The target is a glyoxalase from Mammaliicoccus, possibly a single domain of the protein, and the binder is a nanobody.

Target sequence: MYQLKNWDHVQLSAPKGSEDKARYFYCNQLGFKEVEKPESLRGNGGVWFNINQIDLHIGIEEEFEPLKKAHPAINVENLDDLKEHLTNEKIEFKADNRFPDANRIHLLDPFGNRLEFIEKQ

Starting nanobody: EVQLVESGGGLVQTGDSLRLSCAASGSIPRNRIDAWFRQAPGKQRELVARVYILGLLQYADFAKVRFTISRDTAKQTVYLQMSSLRPEDTAVYYCAVEDIFGDYWGQGTQVTVSS

This is the structural model for those sequences.
Amino acid sequence: MYQLKNWDHVQLSAPKGSEDKARYFYCNQLGFKEVEKPESLRGNGGVWFNINQIDLHIGIEEEFEPLKKAHPAINVENLDDLKEHLTNEKIEFKADNRFPDANRIHLLDPFGNRLEFIEKQ
Amino acid sequence: EVQLVESGGGLVQTGDSLRLSCAASGSIPRNRIDAWFRQAPGKQRELVARVYILGLLQYADFAKVRFTISRDTAKQTVYLQMSSLRPEDTAVYYCAVEDIFGDYWGQGTQVTVSS
């Protein structure tokens, strides 16, 4: 008998040479911390991040094309403070209040990956 | 709404250079991805070059040596400098912008490279 539990991580892709731009966006602007990749994977490029219980991997893809619709969603506490922070960082976001019991926003990372931040009521 | 207008296309000879421009009208988010694509008759559209939100560049293999994408944020204009043109570069060239609000495409500009 097996049991599915929870996400271990989410991986997004980025073009070759993206590591420093990913560090700036995810660490400096969003507050993630970089985590060390296993030694066996360091030659593949990319960079790994963590904040709280969220593990996010940015992997290098040679023929990268940003996806239009697919995206991860992150639960956030106090979405209004995040909006203020994003405004101060000059990161545009699109608010979406179509859910009756949640507020959410969408934004793009530097590579065009869509991210959703959602606060349930 | 953003409108994109390409210019600089035309008929040139093999070995010539050509600079394409894409001017954006209206209000444009600073966090956007600018790109050039091309489509030859009977072929699928293909990426030529892209400049990402924080300035990272991406080129198709055929463009890496001969073409240069650049962006002038003050003028809201994206350029494609093409050099050493070949008949195989004959196509309609499109500029495109992607941001959190949508995708926008220009009408295209014809580049024709004769022998």
């Amino acid at each position: 008998m097996y049991q599915l539990k929870n996400w271990d991580h989410v991986q997004l892709s980025a073009p070759k040479g993206s590591e420093d731009k990913a560090r700036y966006f995810y660490c400096n602007q969003l507050g993630f911390k970089e985590v060390e990749k296993p030694e066996s994977l360091r030659g593949n490029g990319g960079v790994w991040f963590n904040i709280n219980q969220i593990d996010l991997h940015i992997g290098i893809e040679e023929e990268f094309e940003p996806l239009k619709k697919a995206h991860p969603a992150i639960n956030v506490e106090n979405l209004d403070d995040l909006k203020e922070h994003l405004t101060n960082e000059k990161i545009e976001f699109k608010a979406d209040n179509r859910f009756p019991d949640a507020n959410r926003i969408h934004l793009l990372d530097p590579f065009g990956n869509r991210l959703e931040f959602i606060e349930k009521q | 709404e953003v409108q994109l207008v390409e210019s600089g296309g035309g008929l040139v000879q093999t070995g010539d250079s050509l600079r394409l421009s894409c001017a954006a009208s209206g209000s444009i988010p600073r966090n956007r991805i600018d790109a050039w694509f091309r489509q030859a008759p009977g072929k699928q559209r293909e990426l030529v070059a892209r400049v990402y939100i924080l300035g990272l560049l991406q080129y198709a293999d055929f463009a890496k040596v001969r073409f240069t994408i650049s962006r002038d944020t003050a003028k809201q204009t994206v350029y494609l400098q093409m050099s050493s043109l070949r008949p195989e570069d004959t196509a309609v060239y499109y500029c495109a912008v992607e941001d959190i609000f949508g995708d926008y495409w220009g009408q295209g500009t014809q580049v024709t490279v004769s022998s």

The site is made largely of target loops, around P15, E62 to K68, K90 to F93 and P110, with neighboring helix and strand residues. Numbering runs sequentially along each chain, not by an antibody scheme, and every swap is in the nanobody. All structures and binding outcomes here are computed predictions, not laboratory measurements.

## Candidate 1

What happens with Y to P at position 52 and L to T at position 54? In CDR2, Y52 rests against target P15, F64 and F111, while L54 contacts target K21 and P110.

Prediction: Binding is greatly impaired, and no reliable pose emerges. Both swaps remove nonpolar surface, and proline may distort the loop, but their effects cannot be separated.

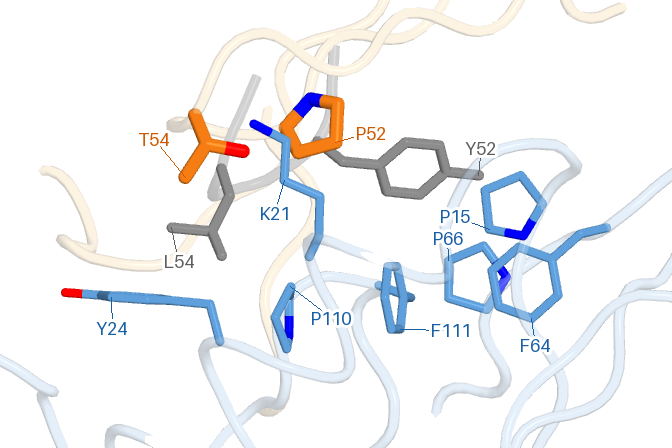
Y52P and L54T laid onto the earlier pose near target P15, K21, F64 and P110, with old side chains gray, new ones orange and target residues blue. Only one of the repeated predictions is pictured each time, with dashes for its possible hydrogen bonds; the text counts only contacts that most of the models share.

## Candidate 2

How does Q to M at position 58 fare? This CDR2 glutamine hydrogen-bonds to the backbone of target F64.

Prediction: The swap sharply impairs binding, leaving the pose uncertain. Methionine is similar in size but lacks the amide, which suggests the hydrogen bond matters.

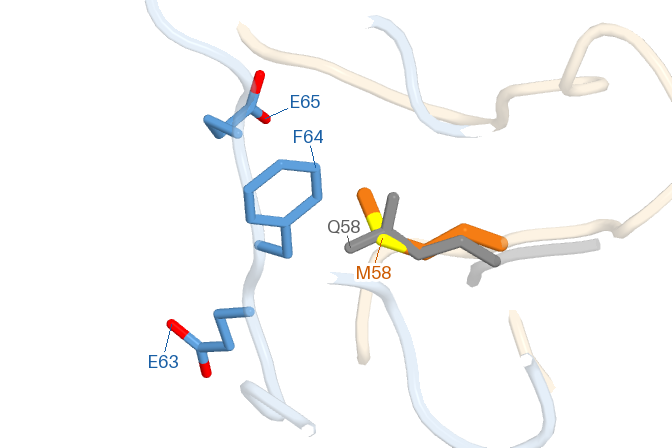
Q58M beside target E63, F64 and E65.

## Candidate 3

What about N to L at position 31 with L to E at position 54? N31, in CDR1, hydrogen-bonds to target E92 and the K90 backbone. L54 lies against target K21 and P110.

Prediction: Binding suffers badly, with no dependable pose. A polar contact turns greasy and a greasy one turns charged, and either could be responsible.

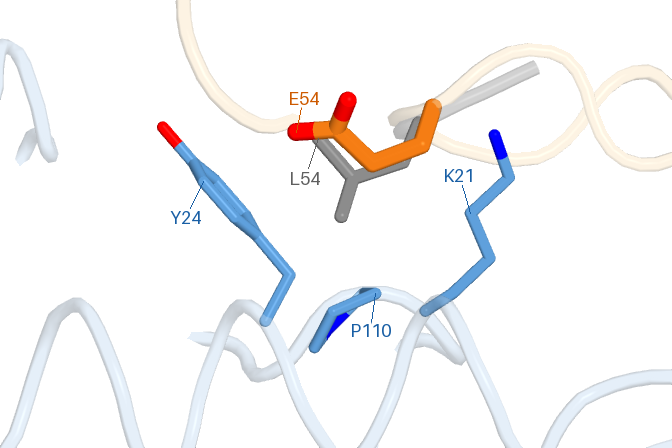
L54E laid onto the earlier pose near target K21, Y24 and P110.

## Candidate 4

What does N to L at position 31 do alone? The asparagine is the one bonded to target K90 and E92.

Prediction: This swap is enough to impair binding severely, and the pose is again unresolved. A purely nonpolar side chain may be ill suited to this polar edge.

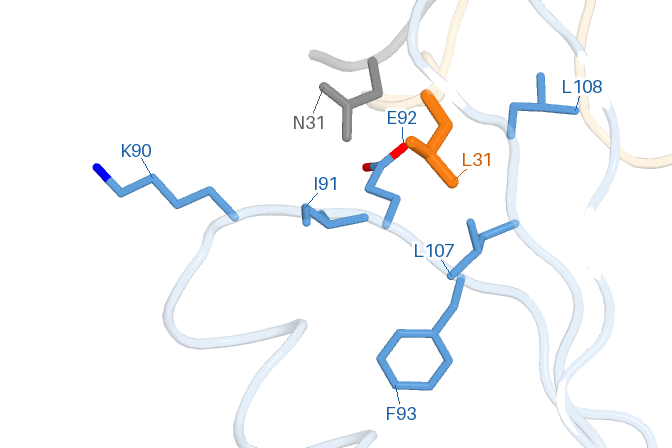
N31L near target K90, I91 and E92.

## Candidate 5

What follows from R to N at position 50? This CDR2 arginine forms a salt bridge with target E65.

Prediction: Binding is heavily impaired, and the nanobody cannot be placed with confidence. Asparagine probably lacks both the reach and the charge to pair with E65.

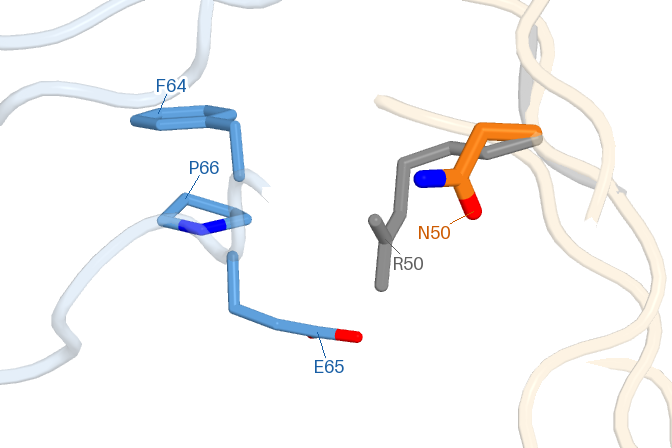
R50N laid onto the earlier pose near target F64, E65 and P66.

## Candidate 6

What if N to L at position 31 comes with Y to F at position 52? N31 bonds to target K90 and E92, and Y52 meets target P15, F64 and F111.

Prediction: The pair impairs binding, though less than L31 alone. F52 keeps the tyrosine's partners, so the hydroxyl looks unnecessary for that packing. L31 touches target I91 and retains only its backbone bond to E92, while nanobody P29 loses E92. The contacts do not explain why F52 softens the loss.

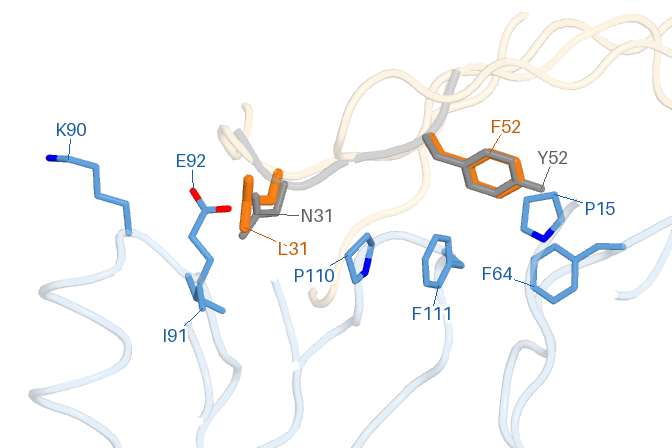
Y52F and N31L with target P15, F64, F111 and K90 to E92.

## Candidate 7

How does the design respond to I to L at position 53? I53, in CDR2, sits against target P110, and their backbones share a hydrogen bond.

Prediction: Binding falls steeply, and no trustworthy pose is found. Leucine differs only in where it branches, so shape probably counts here as well as hydrophobicity.

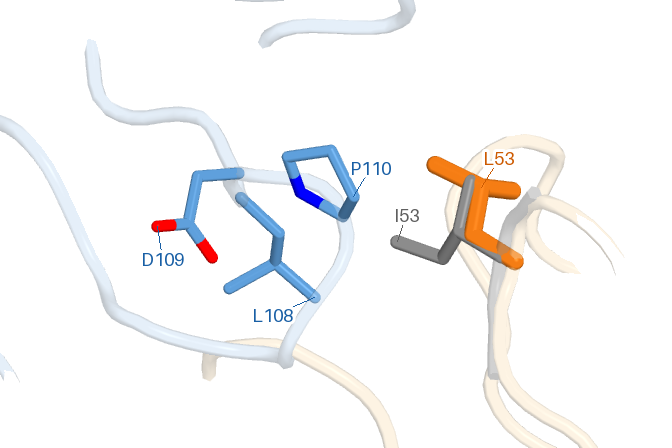
I53L laid onto the earlier pose near target L108, D109 and P110.

## Candidate 8

What comes of R to L at position 50 and Q to R at position 58? R50 pairs with target E65, and Q58 bonds to the target F64 backbone.

Prediction: Together they greatly impair binding and leave no clear pose. An arginine at 58 apparently cannot make up for the original polar pair.

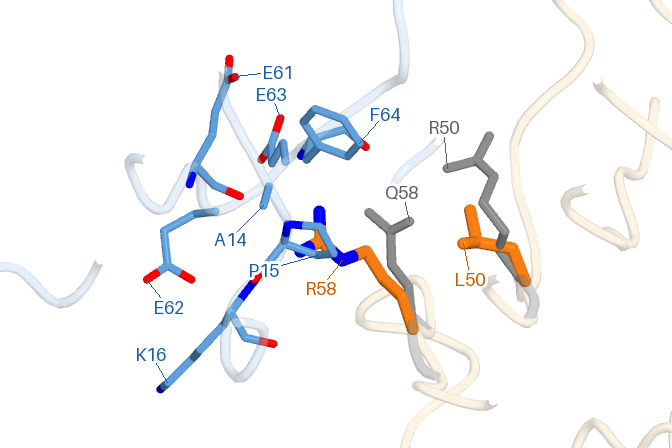
Q58R and R50L laid onto the earlier pose near target P15, K16 and E61 to F64.

## Candidate 9

Consider L to F at position 54 with D to N at position 103. L54 touches target K21 and P110, and D103, in CDR3, forms a salt bridge with target K68. What is the effect?

Prediction: Binding is far weaker, with the pose in doubt. The larger ring or the lost charge could be the cause.

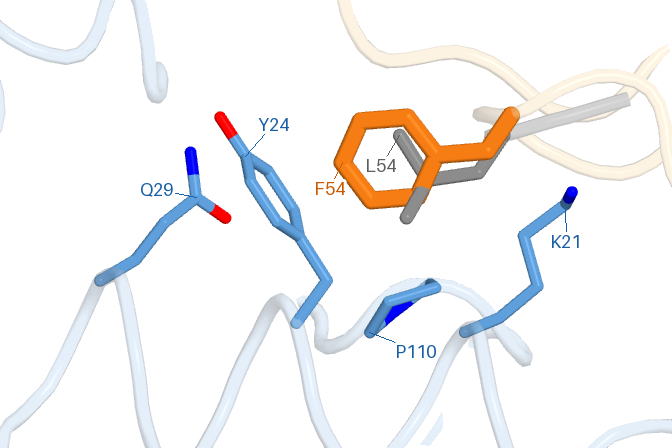
L54F near target K21, Y24, Q29 and P110.

## Candidate 10

What does D to T at position 99 do? This CDR3 aspartate only grazes target L108.

Prediction: The swap improves binding. T99 also just brushes L108, but nanobody F101 gains contact with target F93, while nanobody E98 and D103 stop packing against target K68 yet keep their salt bridges. Removing a charge beside a hydrophobic patch may let the loop settle differently. This becomes the best design so far, and T99 is carried forward.

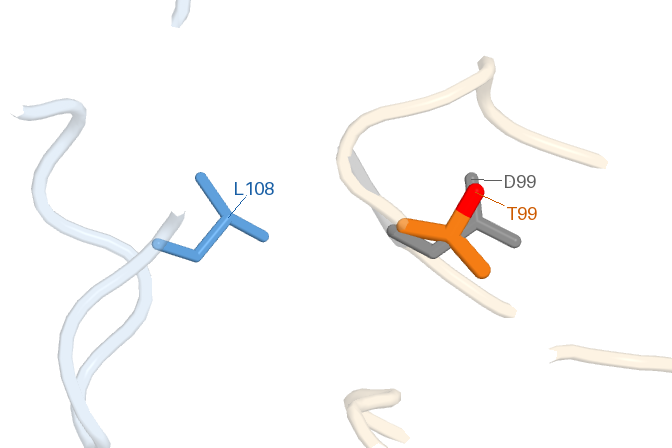
D99T beside target L108.

## Candidate 11

How do L to V at position 56 and E to K at position 98 fare? L56, in CDR2, now touches target P15, G17, S18 and F111. E98, in CDR3, pairs with target K68.

Prediction: Binding improves on the best design so far. V56 contacts target K21, and K98 lies against target P66. The salt bridges to K68 disappear, as does nanobody L54's backbone bond to K21, so the contacts do not readily explain the gain. Neither swap can be credited alone, and both are carried forward.

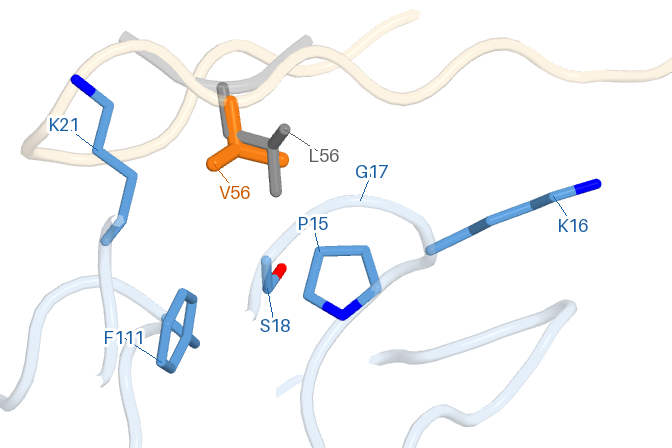
L56V among target P15 to S18, K21 and F111.

## Candidate 12

What about N to K at position 31 with K to W at position 98? N31 bonds to target K90 and E92, and K98 touches target P66.

Prediction: The combination impairs binding. W98 spreads over target P66, L67, K68 and G112, and nanobody D103 regains its salt bridge. K31, however, touches K90 and E92 without hydrogen bonds, and nanobody R30 and I100 lose packing. Broader contact at 98 may not offset these losses.

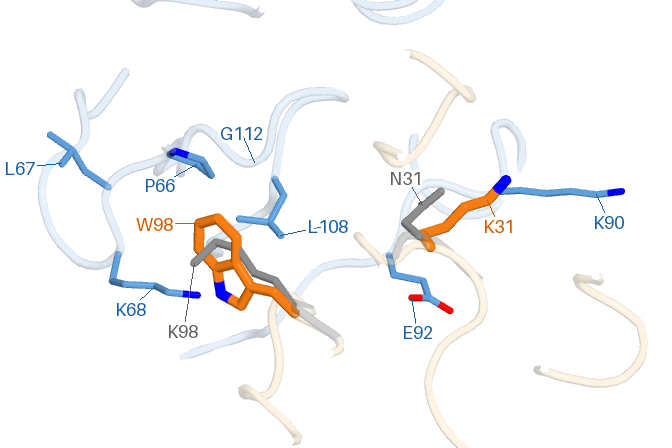
K98W and N31K with target P66 to K68, K90, E92 and G112.

## Candidate 13

What results from R to S at position 50 and I to W at position 53? R50 pairs with target E65, and I53 holds target P110.

Prediction: Binding is strongly impaired. S50 makes no stable contact. W53 reaches target F25, I91, D109 and P110, trading the backbone bond with P110 for a bond to the D109 backbone, and CDR1's hydrogen bonds rearrange. The missing salt bridge, a shift forced by the bulky ring, or both may be at fault.

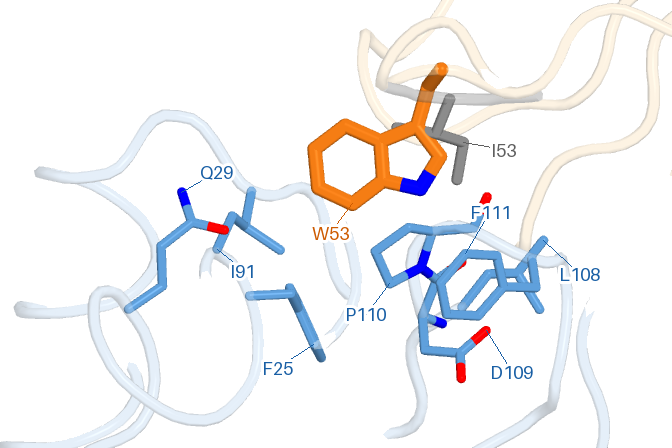
I53W among target F25, I91, D109 and P110.

## Candidate 14

What if N to K at position 31 accompanies I to Q at position 100? N31 bonds to target K90 and E92. I100, in CDR3, nestles against target F93, H106, L107 and L108.

Prediction: The pair severely impairs binding, and no convincing pose remains. A polar amide probably suits that largely hydrophobic patch poorly, though K31 may contribute.

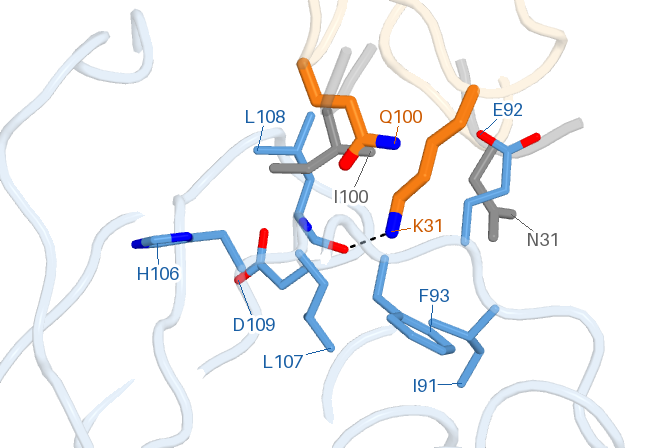
I100Q and N31K near target I91 to F93 and H106 to D109.

## Candidate 15

How does V to W at position 56 fare? The valine touches target K21.

Prediction: Binding is impaired by a wide margin. W56 adds target P110 and F111, and CDR3 picks up contacts, but nanobody Q58 loses its bond to target F64 and N31 loses part of its hold on target E92. The large ring probably nudges the nanobody away from these polar partners.

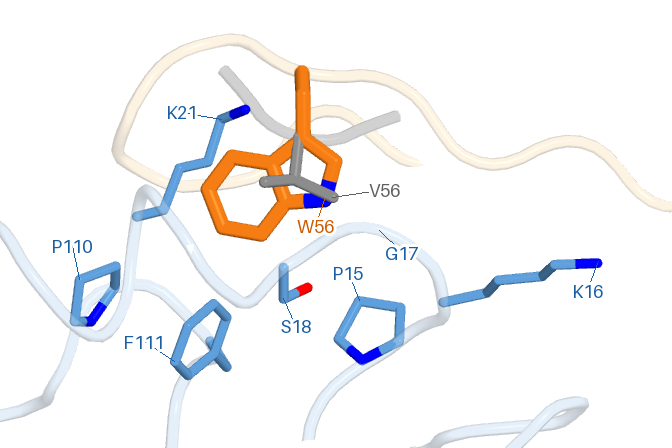
V56W near target P15, K21, P110 and F111.

## Candidate 16

What does N to Q at position 31 do? N31 bonds to the target K90 backbone and to E92.

Prediction: Binding is essentially unchanged, and the best design so far stays. Q31 packs against target I91 and E92, keeping only its backbone bond to E92, while nanobody R30 loses its packing with target K90. Asparagine's exact bonds therefore seem replaceable, perhaps provided the side chain stays neutral and polar.

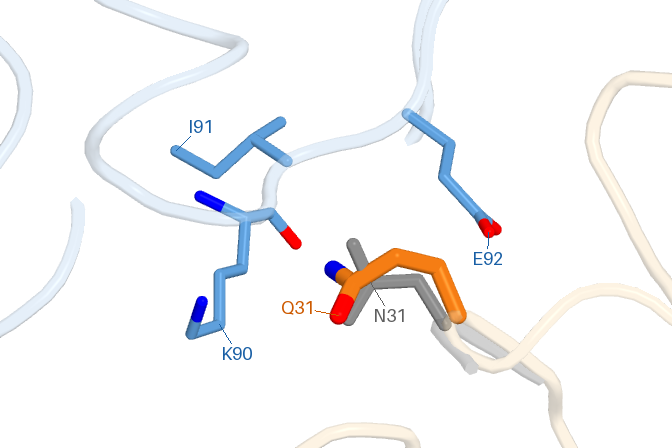
N31Q beside target K90, I91 and E92.

## What the target wants

The best design overall is candidate 11, carrying V56, K98 and T99. It is predicted to bind far better than the starting nanobody, with a confidently modelled interface.

Final nanobody: EVQLVESGGGLVQTGDSLRLSCAASGSIPRNRIDAWFRQAPGKQRELVARVYILGVLQYADFAKVRFTISRDTAKQTVYLQMSSLRPEDTAVYYCAVKTIFGDYWGQGTQVTVSS

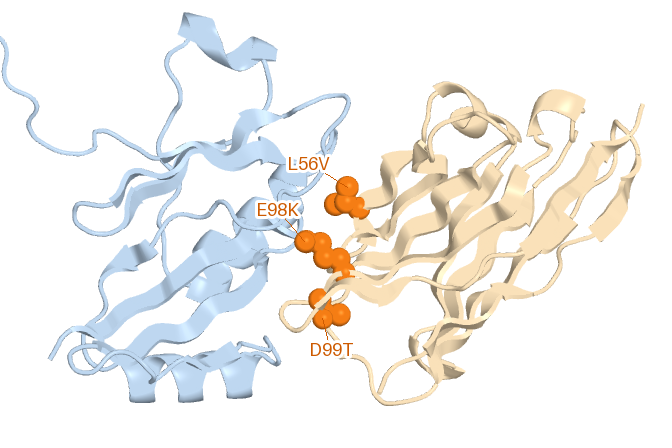
The whole final complex, with the target pale blue, the nanobody pale orange and the side chains that differ from the start as orange spheres.

In CDR2, the predictions favor arginine at 50 for target E65, glutamine at 58 for the target F64 backbone, and isoleucine at 53 against target P110. They also support keeping an aromatic ring at 52 and leucine at 54, although those positions were changed only alongside others. Position 56 does well with a modest aliphatic side chain.

In CDR1, they favor a neutral amide at 31 beside target K90 and E92. In CDR3, they favor uncharged threonine at 99, with hydrophobic I100 and F101 against the target patch around F93. Lysine at 98 works in company with V56, and salt bridges to target K68 appear dispensable.

The predictions argue against leucine at 31 or 53, methionine at 58, a short neutral residue at 50, and tryptophan at 56. Every candidate with an added tryptophan touched more of the target at that position yet was predicted to bind worse, so extra contact alone is a poor guide.